# Mutations in an antibody Fv against a KTSC domain-containing protein

The target is a KTSC domain-containing protein from Comamonadaceae.

Target sequence: MPKTYAAPQDFSEEEYVAIPMTPVESNQVAAVGYDAARRTLSVTFTRGTGAIYQYPNCDAKLHADFMAAESKGKYFGAHVKALPFKKFKAPVAA

Starting Fv, numbered sequentially along each chain: VH: EVQLVQSGAEVKKPGASVKVSCKASGYTLTDDFMHWVRQAPGQGLEWIGYIYPYNGRTTYRRKFQGRVTMTADTSTSTVYMELSSLRSEDTAVYYCAREGAMIYEDGVFGYWGQGTLVTVSS VL: DVQVTQSPSSLSASVGDRVTITCRSSQSLSDDLGPNGLSWYLHKPGKAPQLLIFEASNRFSGVPDRFSGSGSGTDFTLTISSLQPEDFATYYCQQDLKLPWTFGQGTKVEIK

Backbone model:
Amino acid sequence: MPKTYAAPQDFSEEEYVAIPMTPVESNQVAAVGYDAARRTLSVTFTRGTGAIYQYPNCDAKLHADFMAAESKGKYFGAHVKALPFKKFKAPVAA
Amino acid sequence: EVQLVQSGAEVKKPGASVKVSCKASGYTLTDDFMHWVRQAPGQGLEWIGYIYPYNGRTTYRRKFQGRVTMTADTSTSTVYMELSSLRSEDTAVYYCAREGAMIYEDGVFGYWGQGTLVTVSS
Amino acid sequence: DVQVTQSPSSLSASVGDRVTITCRSSQSLSDDLGPNGLSWYLHKPGKAPQLLIFEASNRFSGVPDRFSGSGSGTDFTLTISSLQPEDFATYYCQQDLKLPWTFGQGTKVEIK
Repeated sequence: MPKTYAAPQDFSEEEYVAIPMTPVESNQVAAVGYDAARRTLSVTFTRGTGAIYQYPNCDAKLHADFMAAESKGKYFGAHVKALPFKKFKAPVAA
Repeated sequence: EVQLVQSGAEVKKPGASVKVSCKASGYTLTDDFMHWVRQAPGQGLEWIGYIYPYNGRTTYRRKFQGRVTMTADTSTSTVYMELSSLRSEDTAVYYCAREGAMIYEDGVFGYWGQGTLVTVSS
Repeated sequence: DVQVTQSPSSLSASVGDRVTITCRSSQSLSDDLGPNGLSWYLHKPGKAPQLLIFEASNRFSGVPDRFSGSGSGTDFTLTISSLQPEDFATYYCQQDLKLPWTFGQGTKVEIK
């Protein structure tokens, strides 16, 4: 594991393609979603701006293991946190 | 290049109000929280609160609740902090600050304004 | 509120010295996402604070390799492996586990 994590990234300029999200029971992770066709994991957190983090190149096994984990926070920290991602603004409720 | 440029020094009397500005460049103001932190003479750093310019949401440290108001003008990429009912203990350098690290969590201040000295004296 | 306390309050050192500053938190700053919740800043009079270390051990962009952070839970250390003339400053630790964010009282590093 690298000694440093990736620096904070600007919001992606790419068009946001929503992935349905399921709320989870966790102190750190608010919701998780997965798009099998795009092989993309989607995660939101309980703190911060509410940004949506999409992780490409994630297989269905990773998503299934994440959802089955006793601690979503520990699973995220150990297996997802260091992966490349794109960041998107949360939609504003009308 | 991220830059935060603050308004100039202010001298105020007790009971007055002060409004400090922070103009952001090098990023989109609505992307992140803007925090305010102060340092009184001979003291350490003290967090005051933040605003999220995207939707105007604010959070203030309890001791400032009722005396501080933070606002944003996205058309000028500027955040304001107004502190009312000034007391001599409010004399401090006031900084705006933006997050500069992993944004899964807030409270890591990578970018700071140059500071604004506010002096409150009779 | 979470309190963070630095030690020492000041120290005198020469260029080239190894300097160690400690920070102790009243509560554990670790969470399940990993090492988290503690940052170190450098502050010179008349200038804005500068972020050095975040999440206990991660160097911020542009920070020289001589700065390193370590620790977890309640005990944290900033180490400067070979002090340079520009490193004479006051150093602050800061927790971001719980609002309100709080800073240590500072450690002034002075030239001997």

All structures and changes in binding described here are computed, not measured.

## Trial 1: VH Asp31

Methionine is put in place of VH Asp31, which rests against target Phe11 and forms a salt bridge with target Lys89. At first pass, the mutation seems to hurt predicted binding severely. No reliable pose emerges, but the lost charge pair is a plausible cause. The starting design remains the incumbent, the best design so far.

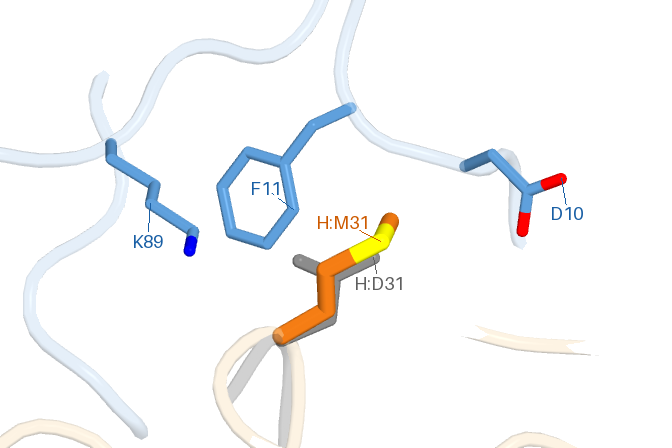
Methionine (orange) in place of VH Asp31 (gray), overlaid on the earlier pose, with target Asp10, Phe11 and Lys89 (blue). In every panel, a dashed line is a polar contact in that particular model; a bond that most other predictions lack is treated as absent in the text.

## Trial 2: VH Tyr52

Threonine goes in place of VH Tyr52, which lies against target Thr49. The variant's predicted affinity appears far lower than the incumbent's, and it is set aside. Its placement is uncertain; threonine may be too short to replace the ring's contact.

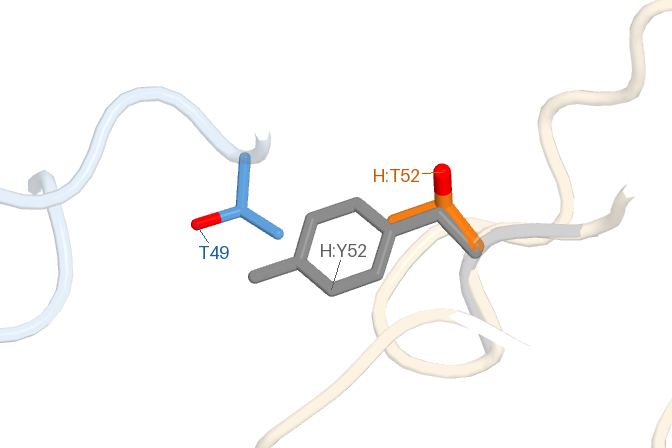
Threonine in place of VH Tyr52, overlaid on the earlier pose, with target Thr49.

## Trial 3: VH Tyr52

Asparagine is tried in place of the same VH Tyr52, beside target Thr49. According to the model, it likely diminishes binding greatly, so tyrosine stays. Again there is no dependable pose. The similar cost of two small polar residues suggests that this position needs a broad packing surface.

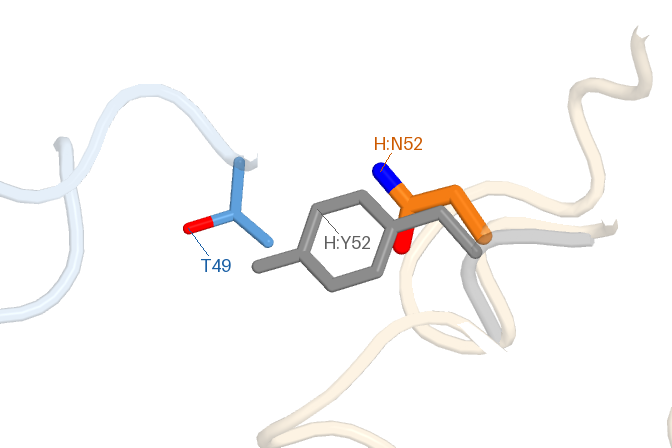
Asparagine in place of VH Tyr52, overlaid on the earlier pose, with target Thr49.

## Trial 4: VH Tyr104

Phenylalanine in place of VH Tyr104 removes the hydroxyl from a ring touching target Phe45, Tyr53, Phe76 and Lys81. Applied to the incumbent, it is predicted to be roughly neutral and is not kept. The ring retains all these partners except Tyr53, and VL Ser61 meets target Ala6. In this pose the hydroxyl appears dispensable.

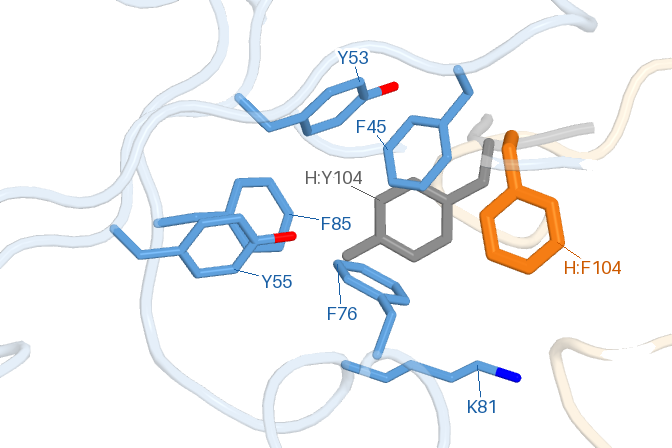
Phenylalanine in place of VH Tyr104, with target Phe45, Tyr53, Phe76 and Lys81.

## Trial 5: VH Glu105

Aspartate goes in place of VH Glu105, which has no stable target contact. With the shorter acid present, predicted binding stays about level, and the incumbent stands. The aspartate forms a salt bridge with target Arg47, whose benefit may be offset by the cost of desolvating both charges.

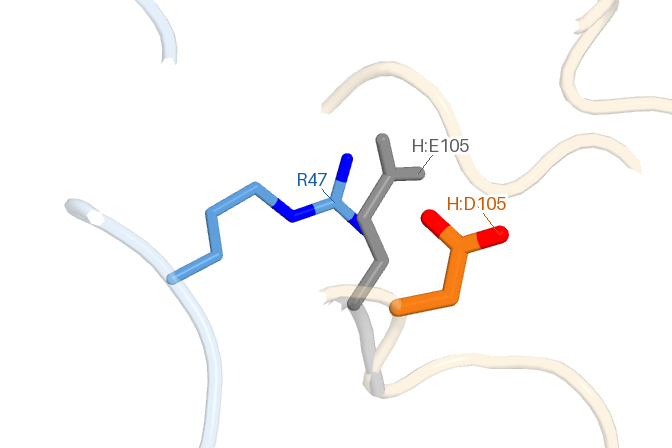
Aspartate in place of VH Glu105, with target Arg47.

## Trial 6: VH Met102

Glycine is put in place of VH Met102, which grazes target Tyr5. On a first reading, this seems to help predicted binding, and the variant becomes the incumbent.

Glycine makes no lasting contact, but the pose shifts. VH Tyr104 meets target Arg47, VH Asp106 hydrogen-bonds to the backbone of target Gly48, and VL Leu33 reaches target Phe45. The benefit is probably indirect, arising as CDR-H3 and its neighbors resettle.

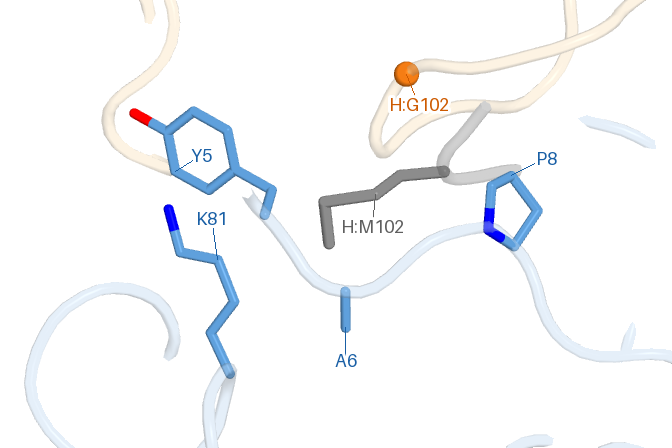
Glycine in place of VH Met102, with target Tyr5, Ala6, Pro8 and Lys81.

## Trial 7: VH Phe33

Asparagine goes in place of VH Phe33, which covers target Gly48 and Thr49. The variant's computed affinity seems much the same as the incumbent's, so it is not adopted.

Asparagine only brushes those residues, and the pose moves. VH Ala101 gains contacts with target Pro8 and Lys87, and VH Ile103 trades target Lys81 for Phe45. Meanwhile, VH Glu105 loses a salt bridge to target Lys87, and VL Leu33 leaves target Phe45. Gains and losses may cancel.

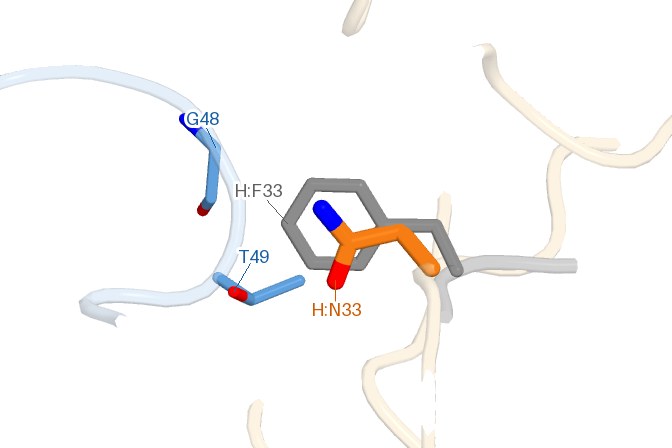
Asparagine in place of VH Phe33, with target Gly48 and Thr49.

## Trial 8: VH Glu105 and VL Asn58, Arg59 and Asp96

This trial combines tryptophan in place of VH Glu105, glutamine in place of VL Asn58, valine in place of VL Arg59 and tryptophan in place of VL Asp96. In the incumbent, Glu105 touches target Pro8 and pairs with target Lys87, Asn58 touches target Tyr5, and Arg59 has no steady partner. Asp96 holds target Arg47 through a salt bridge and a backbone hydrogen bond. The model indicates that the combination likely diminishes binding, and it is dropped.

VH Trp105 lies against target Ala7 and Pro8, VL Gln58 skims target Lys3 and Thr4, and VL Val59 remains unengaged. In the shifted pose, target Arg47 keeps the backbone bond from VL Trp96 but loses that position's salt bridge and its packing with VH Tyr104 and Asp106. This looser hold may explain the decline, although no mutation is isolated.

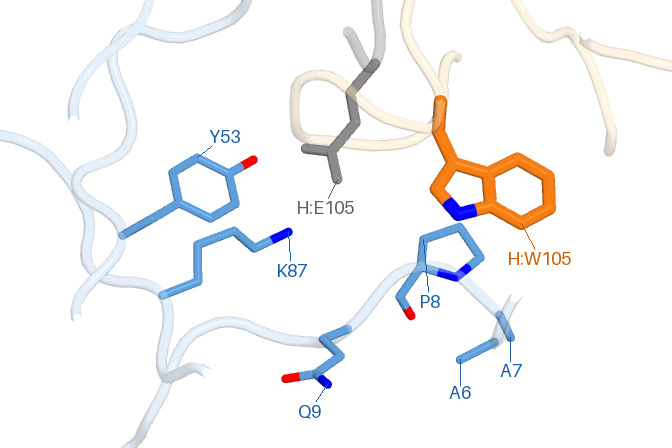
Tryptophan in place of VH Glu105, with target Ala7, Pro8, Tyr53 and Lys87.

## Trial 9: VH Gly100 and Gly102, VL Gly34 and Asn58

The mutations are asparagine in place of VH Gly100, methionine back in place of VH Gly102, leucine in place of VL Gly34 and isoleucine in place of VL Asn58. Beforehand, Gly100 grazes target Pro8, Gly102 has no stable contact, Gly34 grazes target Lys81, and Asn58 rests on target Tyr5. Applied together, they strongly favor predicted binding, and all four enter the incumbent.

The new residues touch little: VH Met102 brushes target Tyr53, VL Leu34 brushes target Arg47, and the others lack steady partners. VH Ile103, however, leaves target Lys81 for the aromatic cluster of Phe45, Tyr53 and Phe76. This hydrophobic packing probably outweighs the lost contacts of VH Glu105 with target Lys87 and VL Asp32 with target Gln28. Replacing three glycines may also stiffen the loops, but no single mutation can take the credit.

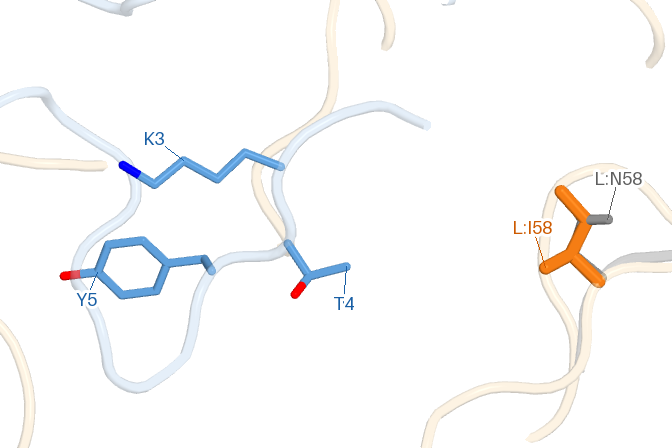
Isoleucine in place of VL Asn58, with target Lys3, Thr4 and Tyr5.

## Trial 10: VL Leu97

Isoleucine goes in place of VL Leu97, which lightly contacts target Arg47. With this isomer present, modelled binding holds about level, and leucine is retained. Isoleucine makes the same marginal contact, so the branching probably matters little.

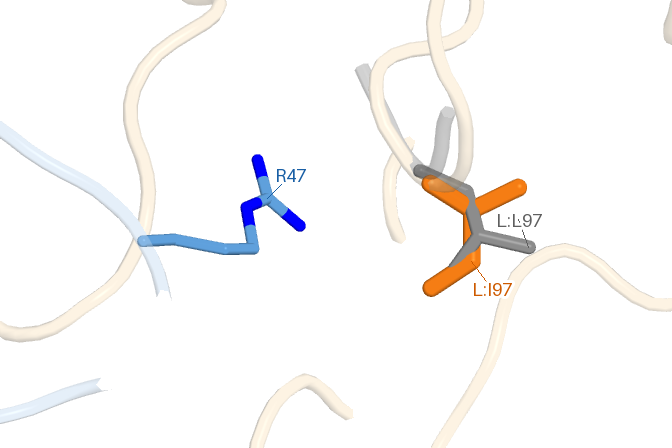
Isoleucine in place of VL Leu97, with target Arg47.

## Trial 11: VH Phe33

Asparagine in place of VH Phe33 is tried on the present incumbent, where the ring still covers target Gly48 and Thr49. At first sight, it seems to help predicted binding, and it is carried forward.

Asparagine again only brushes both residues, so the contacts do not explain the gain. The contrast with trial 7 suggests that its effect depends on the surrounding loops.

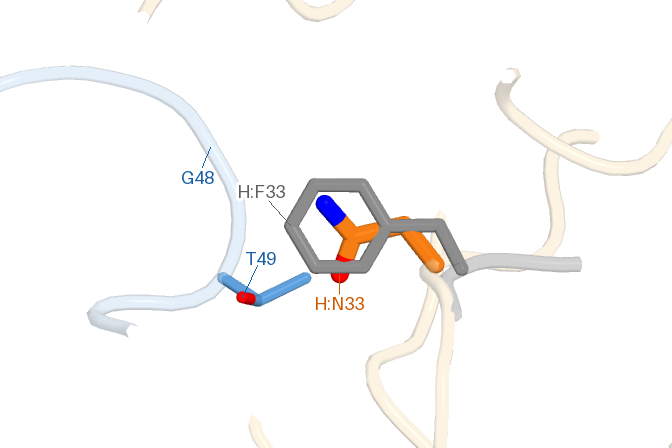
Asparagine in place of VH Phe33, with target Gly48 and Thr49.

## Trial 12: VH Ala101

Tyrosine is put in place of VH Ala101, which just reaches target Pro8 and Lys87. The variant's predicted affinity appears far below the incumbent's, and alanine stays.

The new ring lies on target Gly48 and Thr49, while VH Ile103 loses target Phe45, Tyr53 and Phe76. Instead, VH Tyr104 meets target Phe76 and Lys81, and VH Glu105 meets target Phe45. The added bulk seems to rearrange CDR-H3, withdrawing isoleucine from the aromatic cluster and bringing an acid against it.

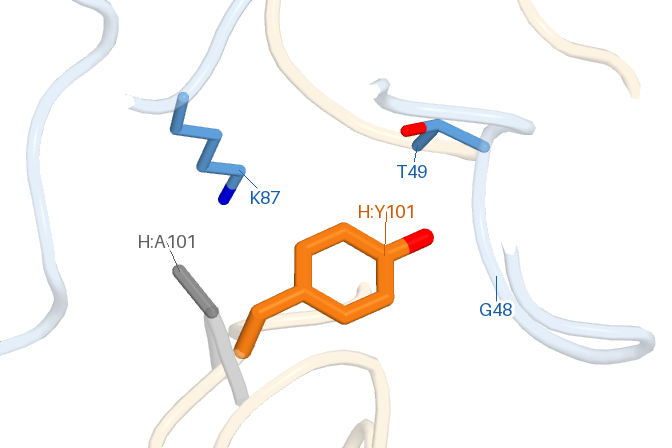
Tyrosine in place of VH Ala101, with target Gly48, Thr49 and Lys87.

## Trial 13: VL Asp32

Glutamine goes in place of VL Asp32, which hydrogen-bonds to target Ser71 and sits against target Gly73 and Lys74. By the model's account, it likely diminishes binding, and it is not kept. Glutamine preserves the packing and reaches target Gln28, but loses the hydrogen bond. A short acid probably better suits this spot, at the start of a helix and beside a lysine.

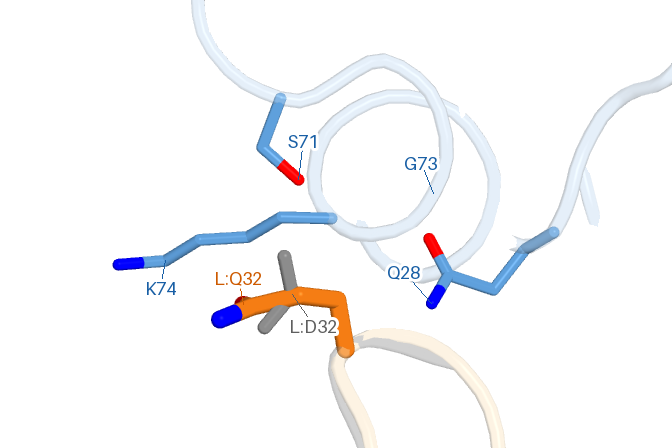
Glutamine in place of VL Asp32, with target Gln28, Ser71, Gly73 and Lys74.

## Trial 14: VL Pro100

Serine is put in place of VL Pro100, a CDR-L3 residue without persistent target contact. Applied to the incumbent, it is computed to be about neutral, so proline remains. Serine is equally unengaged, which likely explains the indifference.

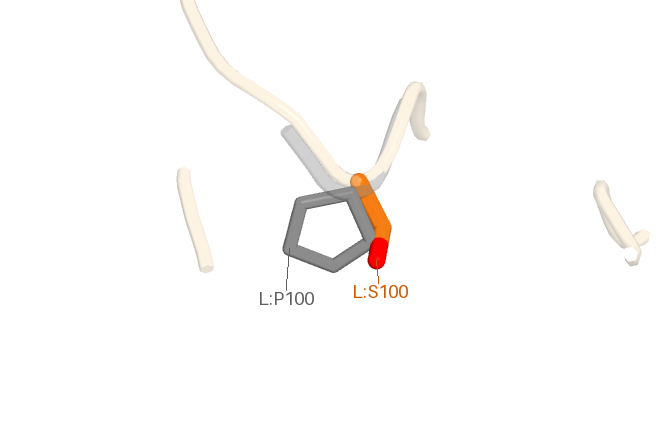
Serine in place of VL Pro100, with no target residue near enough to draw.

## Trial 15: VH Asp32 and Asp106, VL Asp32 and Leu97

This trial combines glutamate in place of VH Asp32, serine in place of VH Asp106, isoleucine in place of VL Asp32 and serine in place of VL Leu97. VH Asp32 grazes target Thr49, while VH Asp106 nestles against target Arg47 and Gly48, forming a salt bridge with the first and a hydrogen bond to the second's backbone. VL Asp32 engages target Ser71, Gly73 and Lys74, and the backbone of VL Leu97 hydrogen-bonds to target Arg47. With all four mutations present, predicted binding falls steeply, and the incumbent stands.

No trustworthy pose results. Removing two well-paired acids is a likely cause, though the individual effects cannot be separated.

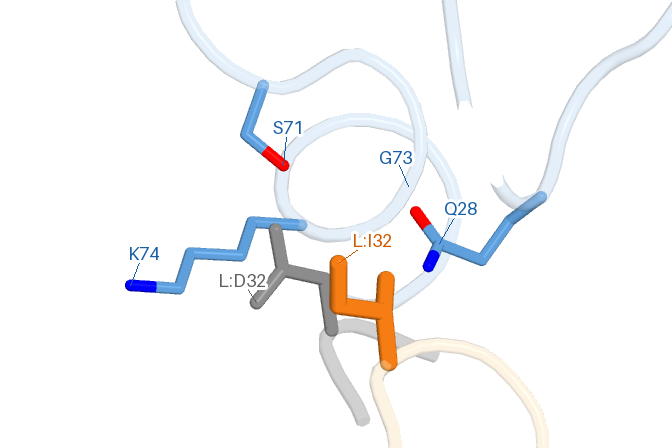
Isoleucine in place of VL Asp32, overlaid on the earlier pose, with target Gln28, Ser71, Gly73 and Lys74.

## Trial 16: VH Tyr104

Phenylalanine again goes in place of VH Tyr104, which now lies against target Gln28, Phe45 and Arg47. On first inspection, it seems to hurt predicted binding, and tyrosine is retained.

The ring keeps its partners and VL Ser61 gains target Tyr5, but VH Ile103 loses target Phe85 and VL Leu97 loses its backbone bond to target Arg47. The hydroxyl, apparently dispensable in trial 4, may help position the loop among these more polar neighbors.

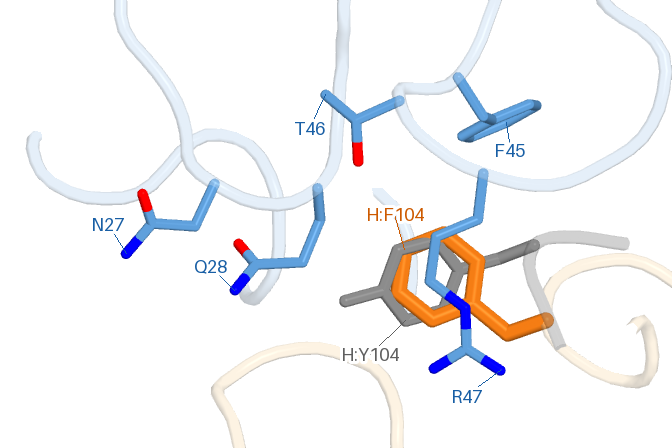
Phenylalanine in place of VH Tyr104, with target Gln28, Phe45 and Arg47.

## What the target wants from a binder

The best design is that of trial 11, predicted to bind far better than the start. It carries asparagine in place of both VH Phe33 and VH Gly100, leucine in place of VL Gly34 and isoleucine in place of VL Asn58.

Its sequence: VH: EVQLVQSGAEVKKPGASVKVSCKASGYTLTDDNMHWVRQAPGQGLEWIGYIYPYNGRTTYRRKFQGRVTMTADTSTSTVYMELSSLRSEDTAVYYCARENAMIYEDGVFGYWGQGTLVTVSS VL: DVQVTQSPSSLSASVGDRVTITCRSSQSLSDDLLPNGLSWYLHKPGKAPQLLIFEASIRFSGVPDRFSGSGSGTDFTLTISSLQPEDFATYYCQQDLKLPWTFGQGTKVEIK

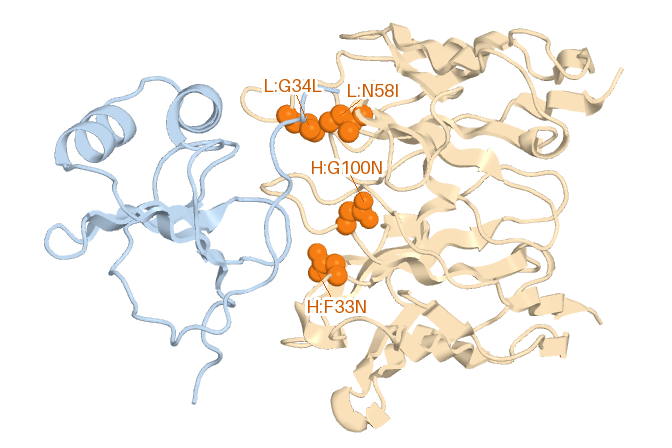
The final complex, with the target pale blue, the binder pale orange and the side chains that differ from the start as orange spheres.

The predictions favor a hydrophobic center. VH Ile103 fits against target Phe45, Tyr53, Phe76 and Phe85, and VL Leu33 adds aliphatic packing on the same cluster. Beside them, VH position 104 prefers tyrosine where it spans target Gln28, Phe45 and Arg47.

Around this center, they favor short acids. VH Asp106 and VL Asp96 both pair with target Arg47, VH Asp31 pairs with target Lys89, and VL Asp32 hydrogen-bonds to target Ser71. Aromatic rings extend the interface, with VH Tyr52 on target Thr49 and VH Tyr54, which is never varied, on target Lys89 and Val92.

The predictions disfavor designs that neutralize those acids, put a small polar residue at VH position 52 or place a bulky ring at VH position 101. Preferences at VH positions 33 and 104 vary with the rest of the design, so a mutation predicted to be neutral deserves another test once the neighboring loops have changed.